The target is a terminase from the Bacillaceae, or possibly one domain of it. Terminases are best known for packaging DNA into bacteriophage capsids. The site considered here is mostly helical, with a short stretch of strand, and it mixes hydrophobic patches with charged and polar side chains.

Target sequence: MEMDDKKARAAQTRKLNKIRKDEHEKIVGLLKAIGTYSTSLTPLIETYLDAYVVYTVMYEEWRNDGFQATIMYINKAGHENEMKHPLAQQVADWNSKISKLLELLGLTPKLQKMVNGSTPKSTDKIQAFTQKWAKK

The binder is a nanobody, which starts as: QVQLQESGGGLVQAGGSLRLSCAASGSTFSDNINGWYRQAPGKQRELLASILSAVLTDYADSVKDRFTISRDNAKNTVYLQINSLKPEDTAVYYCNSFPIEGGSSSGSYWGQGTQVTVSS

Modelled complex:
Amino acid sequence: MEMDDKKARAAQTRKLNKIRKDEHEKIVGLLKAIGTYSTSLTPLIETYLDAYVVYTVMYEEWRNDGFQATIMYINKAGHENEMKHPLAQQVADWNSKISKLLELLGLTPKLQKMVNGSTPKSTDKIQAFTQKWAKK
Amino acid sequence: QVQLQESGGGLVQAGGSLRLSCAASGSTFSDNINGWYRQAPGKQRELLASILSAVLTDYADSVKDRFTISRDNAKNTVYLQINSLKPEDTAVYYCNSFPIEGGSSSGSYWGQGTQVTVSS
């Protein structure tokens, strides 16, 4: 247990560091390509990267849970009920936050789509979740 | 193993305020996403606010002008300040913690909830 947890935490840390590094290179590359990169953007870039890593972890956990829009909840009376998947709610909200951070970096919606090109699948799943619950 | 304990709920008149607290044992909040949810009878559990850091917070549109999430890492405690309370805010409020760097043993943790009742 203790040794397995240590190995798992180390592997997760390496994965998160790689996710962050890859996205950092993408963002800096895009900013340079449109001619707006400056070291003065570093605090905003770091904030974006922190949000992006959080979003990615939560998205992957929701994926591992089958992208379910609902979960079954047993109330105090012992009855099963459907409820909004709590992690999907977080994923949707943090997706909106990273979009706003990208706009603050001066990246247009088209460029945001290009930056998130490896995440069109995440947008589709978030849209399906939002549509399911928006009709209520 | 992480355990979460909410407190600070109770009965309050409309227009009043409460400060909800969520204390953790067994882990620190500094590596976690923390959220506050609520569930009224017959309604879905809804996300109200989440926090990763002092500069990375998010709110549901319905509460963003009235609720404030914060975290005191030294006390391992997350707070939700809930102001200008309305009868429709009556619900059980739940604290949630999701470890970002927890590895394969990670998962979402929930408190037992604290009742907030707003009388008109």
């Amino acid at each position: 247990m203790e040794m397995d947890d240590k190995k798992a935490r180390a592997a997760q840390t390496r994965k998160l560091n790689k996710i962050r590094k890859d996205e950092h290179e993408k963002i800096v590359g895009l900013l340079k390509a449109i001619g707006t990169y400056s070291t003065s953007l570093t605090p905003l870039i770091e904030t974006y990267l922190d949000a992006y890593v959080v979003y990615t972890v939560m998205y992957e956990e929701w994926r591992n849970d089958g992208f379910q829009a609902t979960i079954m909840y047993i109330n105090k009376a012992g009855h099963e009920n459907e409820m909004k998947h709590p992690l999907a709610q977080q994923v949707a909200d943090w997706n909106s936050k990273i979009s706003k951070l990208l706009e603050l970096l001066g990246l247009t919606p088209k460029l945001q789509k290009m930056v998130n090109g490896s995440t069109p699948k995440s947008t589709d799943k978030i849209q399906a979740f939002t549509q399911k619950w928006a009709k209520k | 193993q992480v355990q979460l304990q909410e407190s600070g709920g109770g009965l309050v008149q409309a227009g009043g305020s409460l400060r909800l607290s969520c204390a953790a044992s067994g882990s620190t909040f500094s590596d976690n996403i923390n959220g506050w949810y609520r569930q009224a009878p017959g309604k879905q559990r809804e996300l109200l606010a989440s926090i990763l850091s002092a500069v990375l917070t998010d709110y549901a549109d319905s509460v963003k002008d009235r609720f404030t999430i914060s975290r005191d890492n030294a006390k391992n405690t997350v707070y939700l300040q809930i102001n200008s309370l309305k009868p429709e805010d009556t619900a059980v409020y739940y604290c949630n913690s999701f470890p970002i760097e927890g590895g394969s043993s990670s998962g979402s943790y929930w408190g037992q909830g604290t009742q907030v009742t707003v009388s008109s």

Residues are numbered sequentially along each chain, without an antibody numbering scheme. The structures and binding effects, however plausible, are all computed rather than measured. Each round makes one change to the template, meaning the best design so far, and only an improvement is carried forward.

Round 1. Gly35, in the binder's CDR1, only grazes the target's Gln90. How does changing glycine 35 to valine affect binding?

Result: Very unfavourably, by prediction. The variant has no reliable placement on the target. Glycine has no side chain, so valine may demand room that this spot lacks.

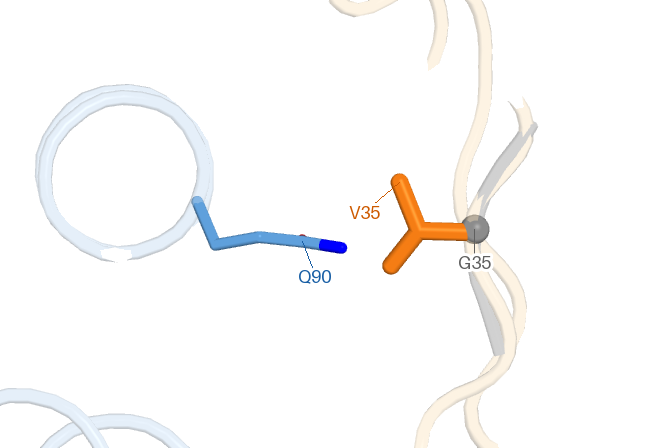
Glycine 35 to valine, laid onto the template's pose near target Gln90, with the old residue gray, the new one orange and the target's residues blue. Throughout, dashed lines are the polar contacts of just the one model drawn; the text follows the consensus of the predictions, so the two can differ.

Round 2. In the binder's CDR3, Glu101 brushes the target's Arg9, Gln12, Thr13 and Leu16. Is it true that changing glutamate 101 to tyrosine leaves binding unaffected?

Result: No, predicted binding rises, and Tyr101 joins the template. It rests against target Thr13 and Leu16, so the ring probably helps by covering a helix surface that glutamate hardly used. The gain comes despite losses elsewhere: binder Ile33 leaves target Val54, and binder Gln44 loses its contact with target Met83 and its hydrogen bond to the Glu82 backbone.

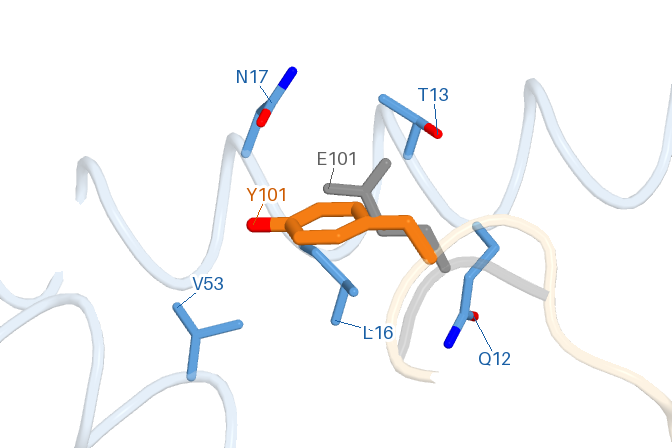
Glutamate 101 to tyrosine, with target Gln12, Thr13 and Leu16.

Round 3. Leu56, in CDR2, nestles against the target's Thr47, Asp50, Ala51 and Trp94. Does leucine 56 to methionine rate as positive, negative or null for affinity?

Result: Strongly negative, the prediction says. No dependable bound structure emerges. Methionine is also hydrophobic, but it is longer, unbranched and more flexible, which suggests that leucine's shape matters here.

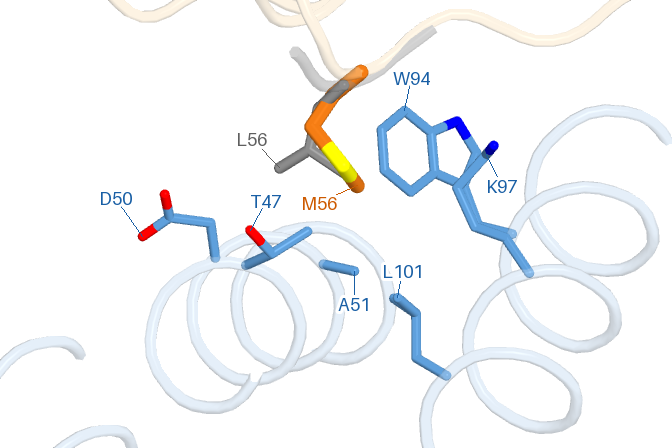
Leucine 56 to methionine, with target Thr47, Asp50, Ala51 and Trp94.

Round 4. Asp58, also in CDR2, holds its negative charge close to that of the target's Asp93. Frankly, is aspartate 58 to tyrosine bad news for binding?

Result: Yes, modelled binding suffers. Tyr58 lies against target Asp93 and hydrogen bonds to it, binder Tyr37 gains a hydrogen bond to target Gln90, and binder Gln44 regains target Met83. These contacts don't explain the loss. Perhaps fitting in the large ring costs more than removing the charge saves.

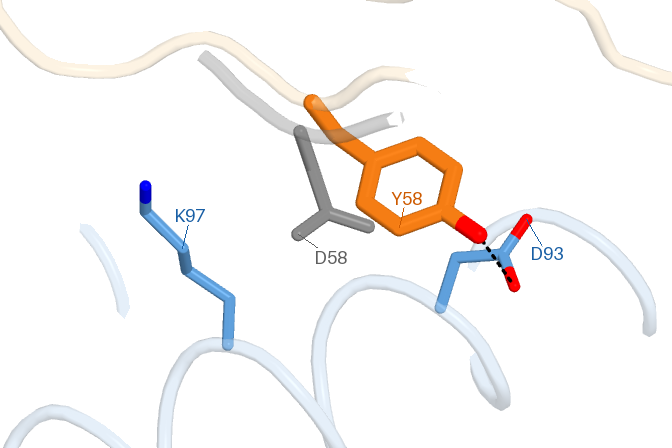
Aspartate 58 to tyrosine, with target Asp93 and Lys97.

Round 5. Back in CDR1, Gly35 sits just within reach of target Gln90. Is glycine 35 to proline good or bad for binding?

Result: Predicted to be very bad, with no convincing fit to the target. Proline adds bulk and restricts the backbone. Taken with the valine result, this suggests that the position needs glycine's small size or its conformational freedom.

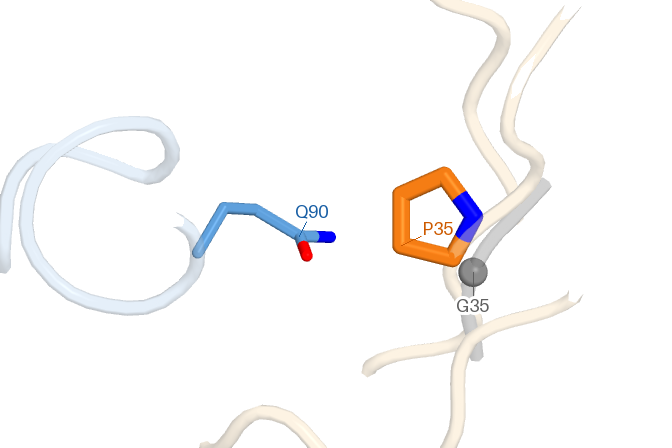
Glycine 35 to proline, beside target Gln90.

Round 6. Phe98, in CDR3, presses against the target's Val57, Met58, Glu61 and Leu87. If we change phenylalanine 98 to valine, do we lose affinity?

Result: Yes, predicted affinity falls steeply, and the binder's placement becomes uncertain. Valine is probably too short to span the largely hydrophobic patch that the ring covers.

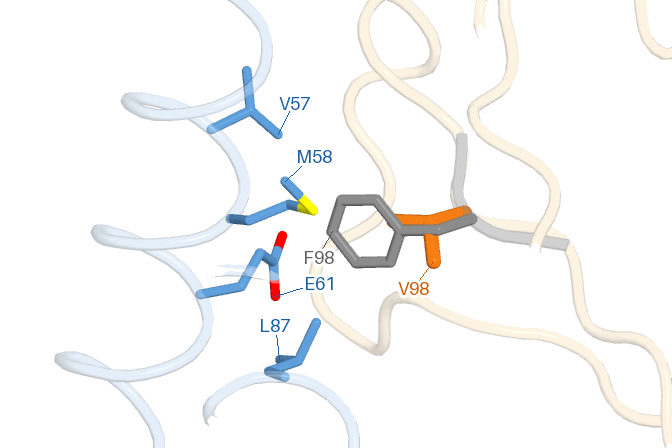
Phenylalanine 98 to valine, with target Val57, Met58, Glu61 and Leu87.

Round 7. The binder's Leu56 covers target Thr47, Asp50, Ala51 and Trp94. What is the effect on binding of leucine 56 to serine?

Result: Unfavourable, as computed binding weakens. Ser56 only skims target Thr47, Asp50 and Trp94, and no longer reaches Ala51. A small polar side chain presumably leaves much of this surface uncovered.

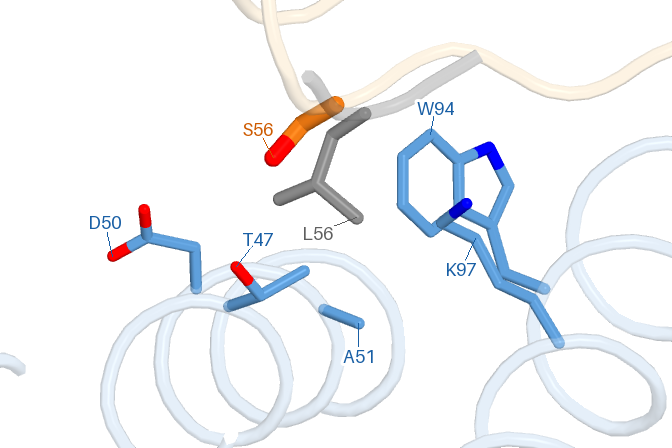
Leucine 56 to serine, with target Thr47, Asp50, Ala51 and Trp94.

Round 8. At the same position, leucine's contacts include the aromatic ring of target Trp94. Would changing leucine 56 to phenylalanine leave binding as it is?

Result: No, predicted binding drops sharply, leaving no trustworthy complex to inspect. An aromatic neighbour does not guarantee stacking, and the rigid phenyl ring may be too broad for the space that leucine occupies.

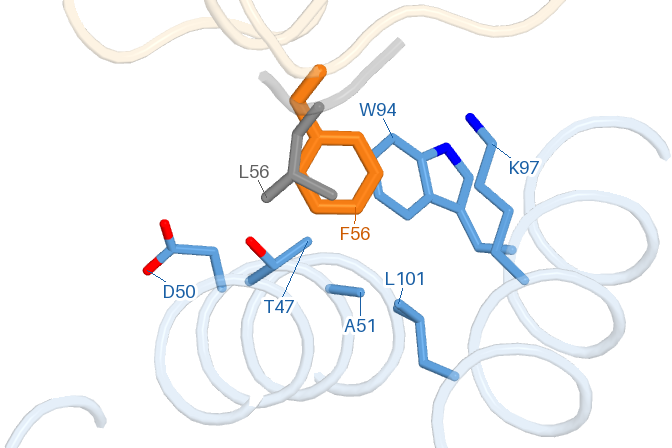
Leucine 56 to phenylalanine, with target Thr47, Asp50, Trp94 and Lys97.

Round 9. The template's Tyr101 leans on target Thr13 and Leu16. Is tyrosine 101 to phenylalanine positive, negative or null for affinity?

Result: Heavily negative in the prediction, which no longer settles on a binding arrangement. Only a hydroxyl group is removed, so it appears to matter. The contacts don't say why, since they show no hydrogen bond from it to the target.

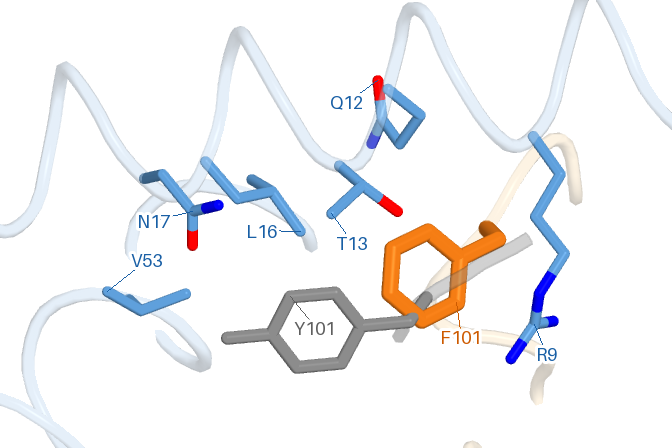
Tyrosine 101 to phenylalanine, with target Gln12, Thr13, Leu16 and Asn17.

Round 10. Next door in CDR3, Ile100 sits on the target's Val54 and Val57. Does isoleucine 100 to asparagine spell trouble for binding?

Result: Yes, binding is expected to suffer badly, and the nanobody cannot be placed with confidence. The likely problem is that a polar amide gives up water to face two valine side chains that offer no hydrogen bonds in return.

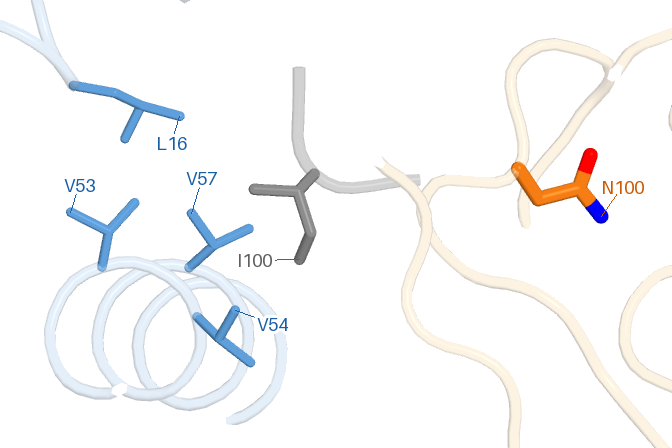
Isoleucine 100 to asparagine, laid onto the template's pose, with target Leu16, Val53, Val54 and Val57.

Round 11. The template still has Ile100 against target Val54 and Val57. Good or bad for binding: isoleucine 100 to leucine?

Result: Good, by prediction, and Leu100 is carried forward. It keeps both valine contacts, and its backbone now hydrogen bonds to target Gln12. Binder Ile33 and Gln44 also recover the contacts lost in round 2. Moving the side chain's branch point outward may let the loop settle better while staying hydrophobic.

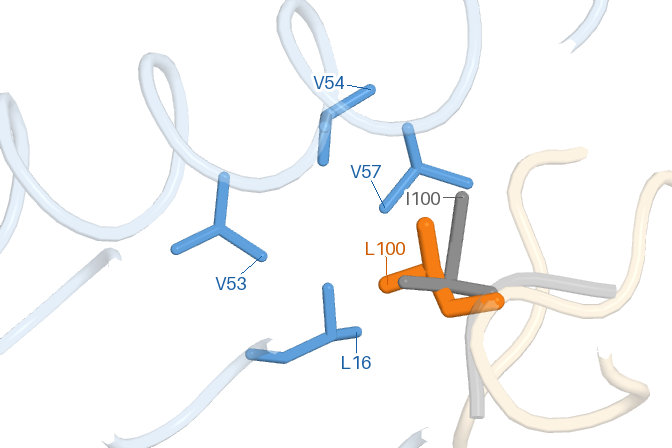
Isoleucine 100 to leucine, with target Leu16, Val53, Val54 and Val57.

Round 12. Binder Asp58 still faces the like charge of target Asp93. Does changing aspartate 58 to asparagine cost affinity?

Result: No, predicted affinity rises greatly, and Asn58 enters the template. It rests against target Asp93, which binder Leu47 no longer does, while binder Leu100 extends its contacts to target Leu16 and Val53. Asparagine probably succeeds because it removes the repulsion at almost the same size, whereas tyrosine brings extra bulk.

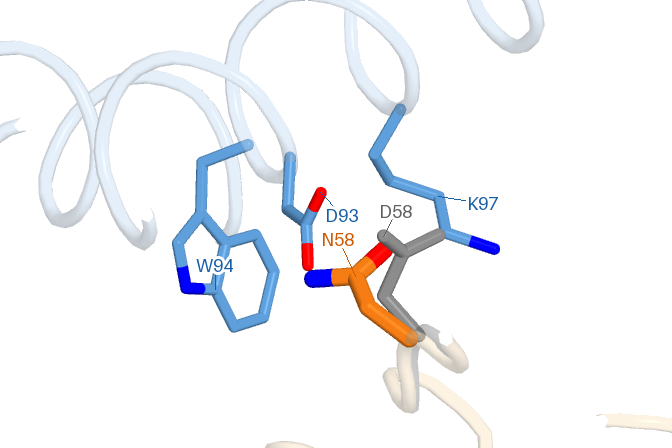
Aspartate 58 to asparagine, with target Asp93, Trp94 and Lys97.

Round 13. Binder Leu56 now touches target Lys97 as well as Thr47, Asp50, Ala51 and Trp94. How does binding respond to leucine 56 to tyrosine?

Result: Very unfavourably, as modelled. Tyr56 contacts target Thr47 and Asp50 and hydrogen bonds to the latter, but loses Ala51, Trp94 and Lys97. Binder Leu52, Asn58 and Leu100 also part from target Asp50, Asp93 and Leu16, respectively. The ring seems to disturb the surrounding fit more than its hydrogen bond can repay.

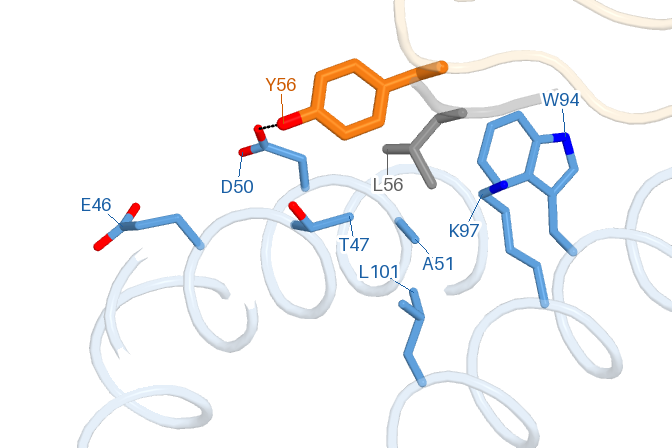
Leucine 56 to tyrosine, with target Thr47, Asp50, Ala51 and Trp94.

Round 14. Binder Phe98 meets the target's acidic Glu61 along with Val57, Met58 and Leu87. Is binding indifferent to changing phenylalanine 98 to lysine?

Result: No, it is predicted to drop. Lys98 forms a salt bridge with target Glu61 and keeps Met58 and Leu87, but loses Val57. Binder Arg45 also loses its backbone hydrogen bond to target Gln89, and binder Leu100 leaves target Leu16. Lysine's long carbon chain apparently replaces only part of the ring's packing, and the charge pair does not make up the difference.

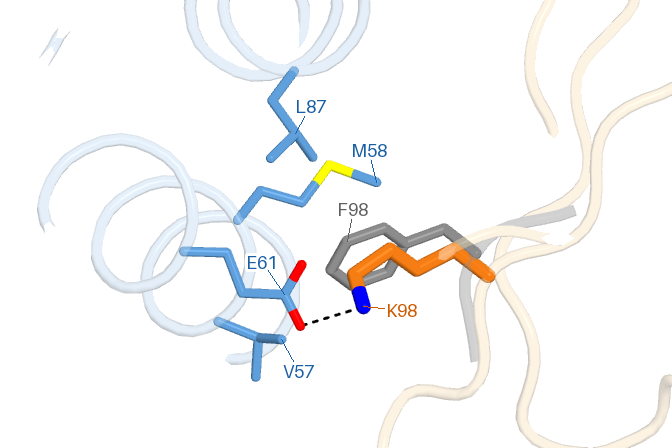
Phenylalanine 98 to lysine, with target Val57, Met58, Glu61 and Leu87.

Round 15. Binder Leu100 lies among target Leu16, Val53, Val54 and Val57, with its backbone hydrogen bonded to Gln12. How does leucine 100 to tyrosine rate for affinity?

Result: Negative, according to the prediction. Tyr100 keeps the backbone bond and the valines, but loses target Leu16. A flat ring with a polar tip may match this aliphatic cluster less closely than leucine does.

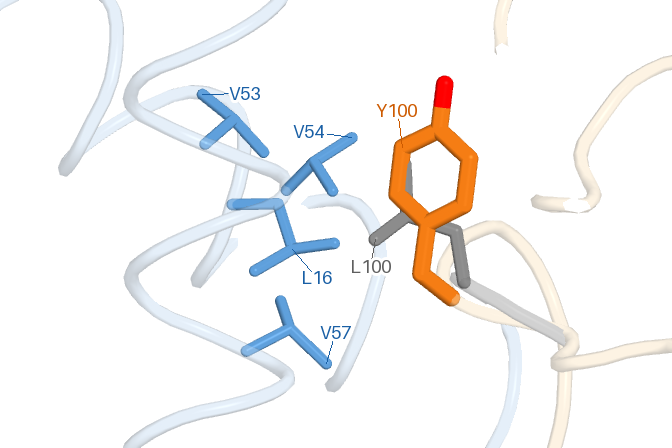
Leucine 100 to tyrosine, with target Leu16, Val53, Val54 and Val57.

Round 16. Further along CDR3, Ser106 makes glancing contact with target Glu61. Is serine 106 to arginine bad news for binding?

Result: No, the predicted effect is about neutral, so the template keeps serine. Arg106 lies against target Glu61 and forms a salt bridge with it. The cost of shedding water and immobilising a long side chain may cancel that attraction.

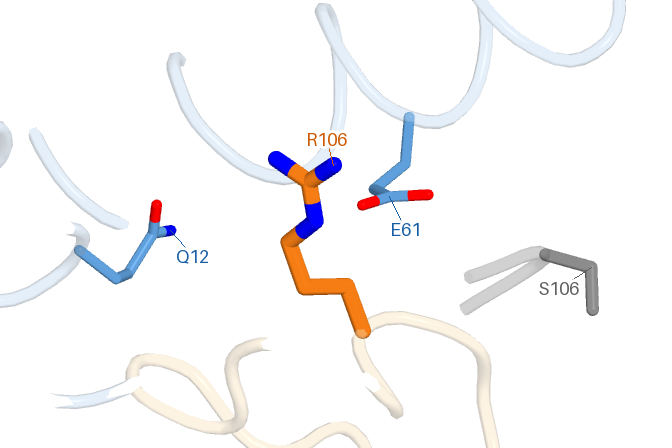
Serine 106 to arginine, with the old binder laid onto the new pose near target Gln12 and Glu61.

Round 17. Thr57, in CDR2, hydrogen bonds through its backbone to target Lys97. Is threonine 57 to asparagine good or bad for binding?

Result: Neither, as computed, and threonine stays. Asn57 makes the same bond, which plausibly survives because it does not involve the binder's side chain.

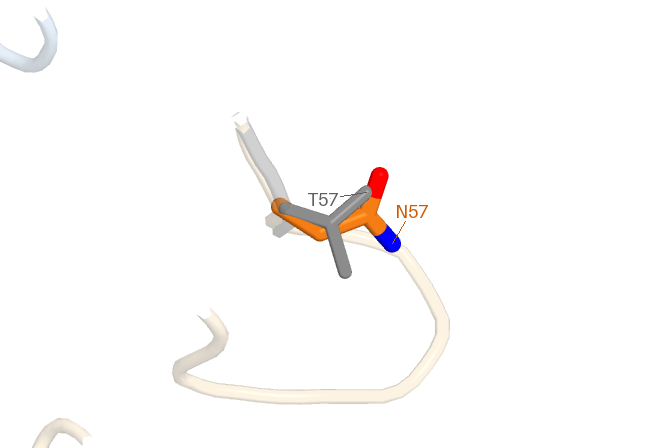
Threonine 57 to asparagine, with no target residue close enough to be drawn.

Round 18. Ile33, in CDR1, contacts the target's Val54, Met58 and Trp94. If we change isoleucine 33 to valine, do we lose affinity?

Result: No, predicted affinity is roughly kept, and the template retains isoleucine. Val33 reaches the same target residues, suggesting that the shorter hydrophobic side chain is enough. Elsewhere, binder Gln44 gains a hydrogen bond to the backbone of target Met83, while binder Leu100 loses target Leu16 and Val53.

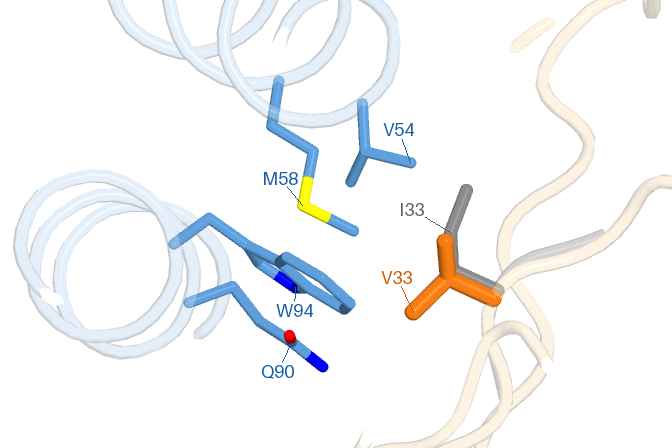
Isoleucine 33 to valine, with target Val54, Met58, Gln90 and Trp94.

The best design overall is the template from round 12, which combines glutamate 101 to tyrosine, isoleucine 100 to leucine and aspartate 58 to asparagine. It is predicted to bind far better than the starting nanobody, with a confidently modelled interface.

Final sequence: QVQLQESGGGLVQAGGSLRLSCAASGSTFSDNINGWYRQAPGKQRELLASILSAVLTNYADSVKDRFTISRDNAKNTVYLQINSLKPEDTAVYYCNSFPLYGGSSSGSYWGQGTQVTVSS

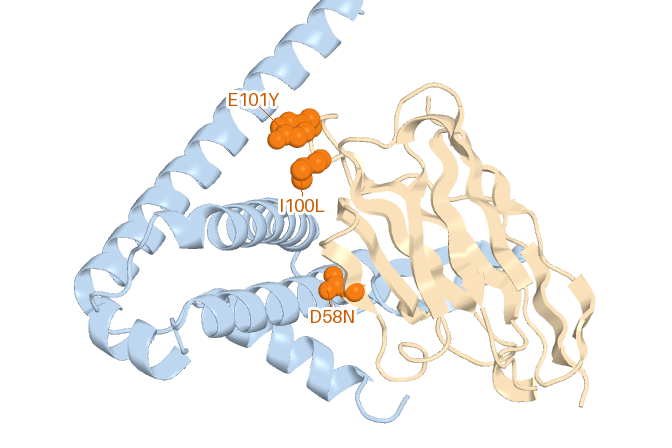
The whole final complex, with the target pale blue, the binder pale orange and the changed side chains Asn58, Leu100 and Tyr101 as orange spheres.

For this target, the predictions favour closely fitted hydrophobic side chains against the helices. In the binder's CDR3, that means phenylalanine at 98 over target Val57, Met58 and Leu87, and leucine at 100 among target Leu16, Val53, Val54 and Val57. Position 101 does best with tyrosine, hydroxyl included, against target Thr13 and Leu16. In CDR2, the predictions favour leucine at 56 beside target Trp94, and a compact, neutral amide at 58 opposite target Asp93.

The binder's Leu52 adds packing, and its framework residues Tyr37, Gln44, Arg45, Leu47 and Trp110 contact the target between Met83 and Gln90, though none of these is tested by substitution. Valine at binder position 33, asparagine at 57 and arginine at 106 are tolerated without a clear predicted gain.

The predictions argue against valine or proline in place of binder Gly35, reshaping Leu56, removing the ring at 98, putting an amide or a bulky ring at 100, and having a negative charge or a large ring at 58. An added hydrogen bond or salt bridge is no assurance of better predicted binding here, especially when it comes at the expense of hydrophobic fit.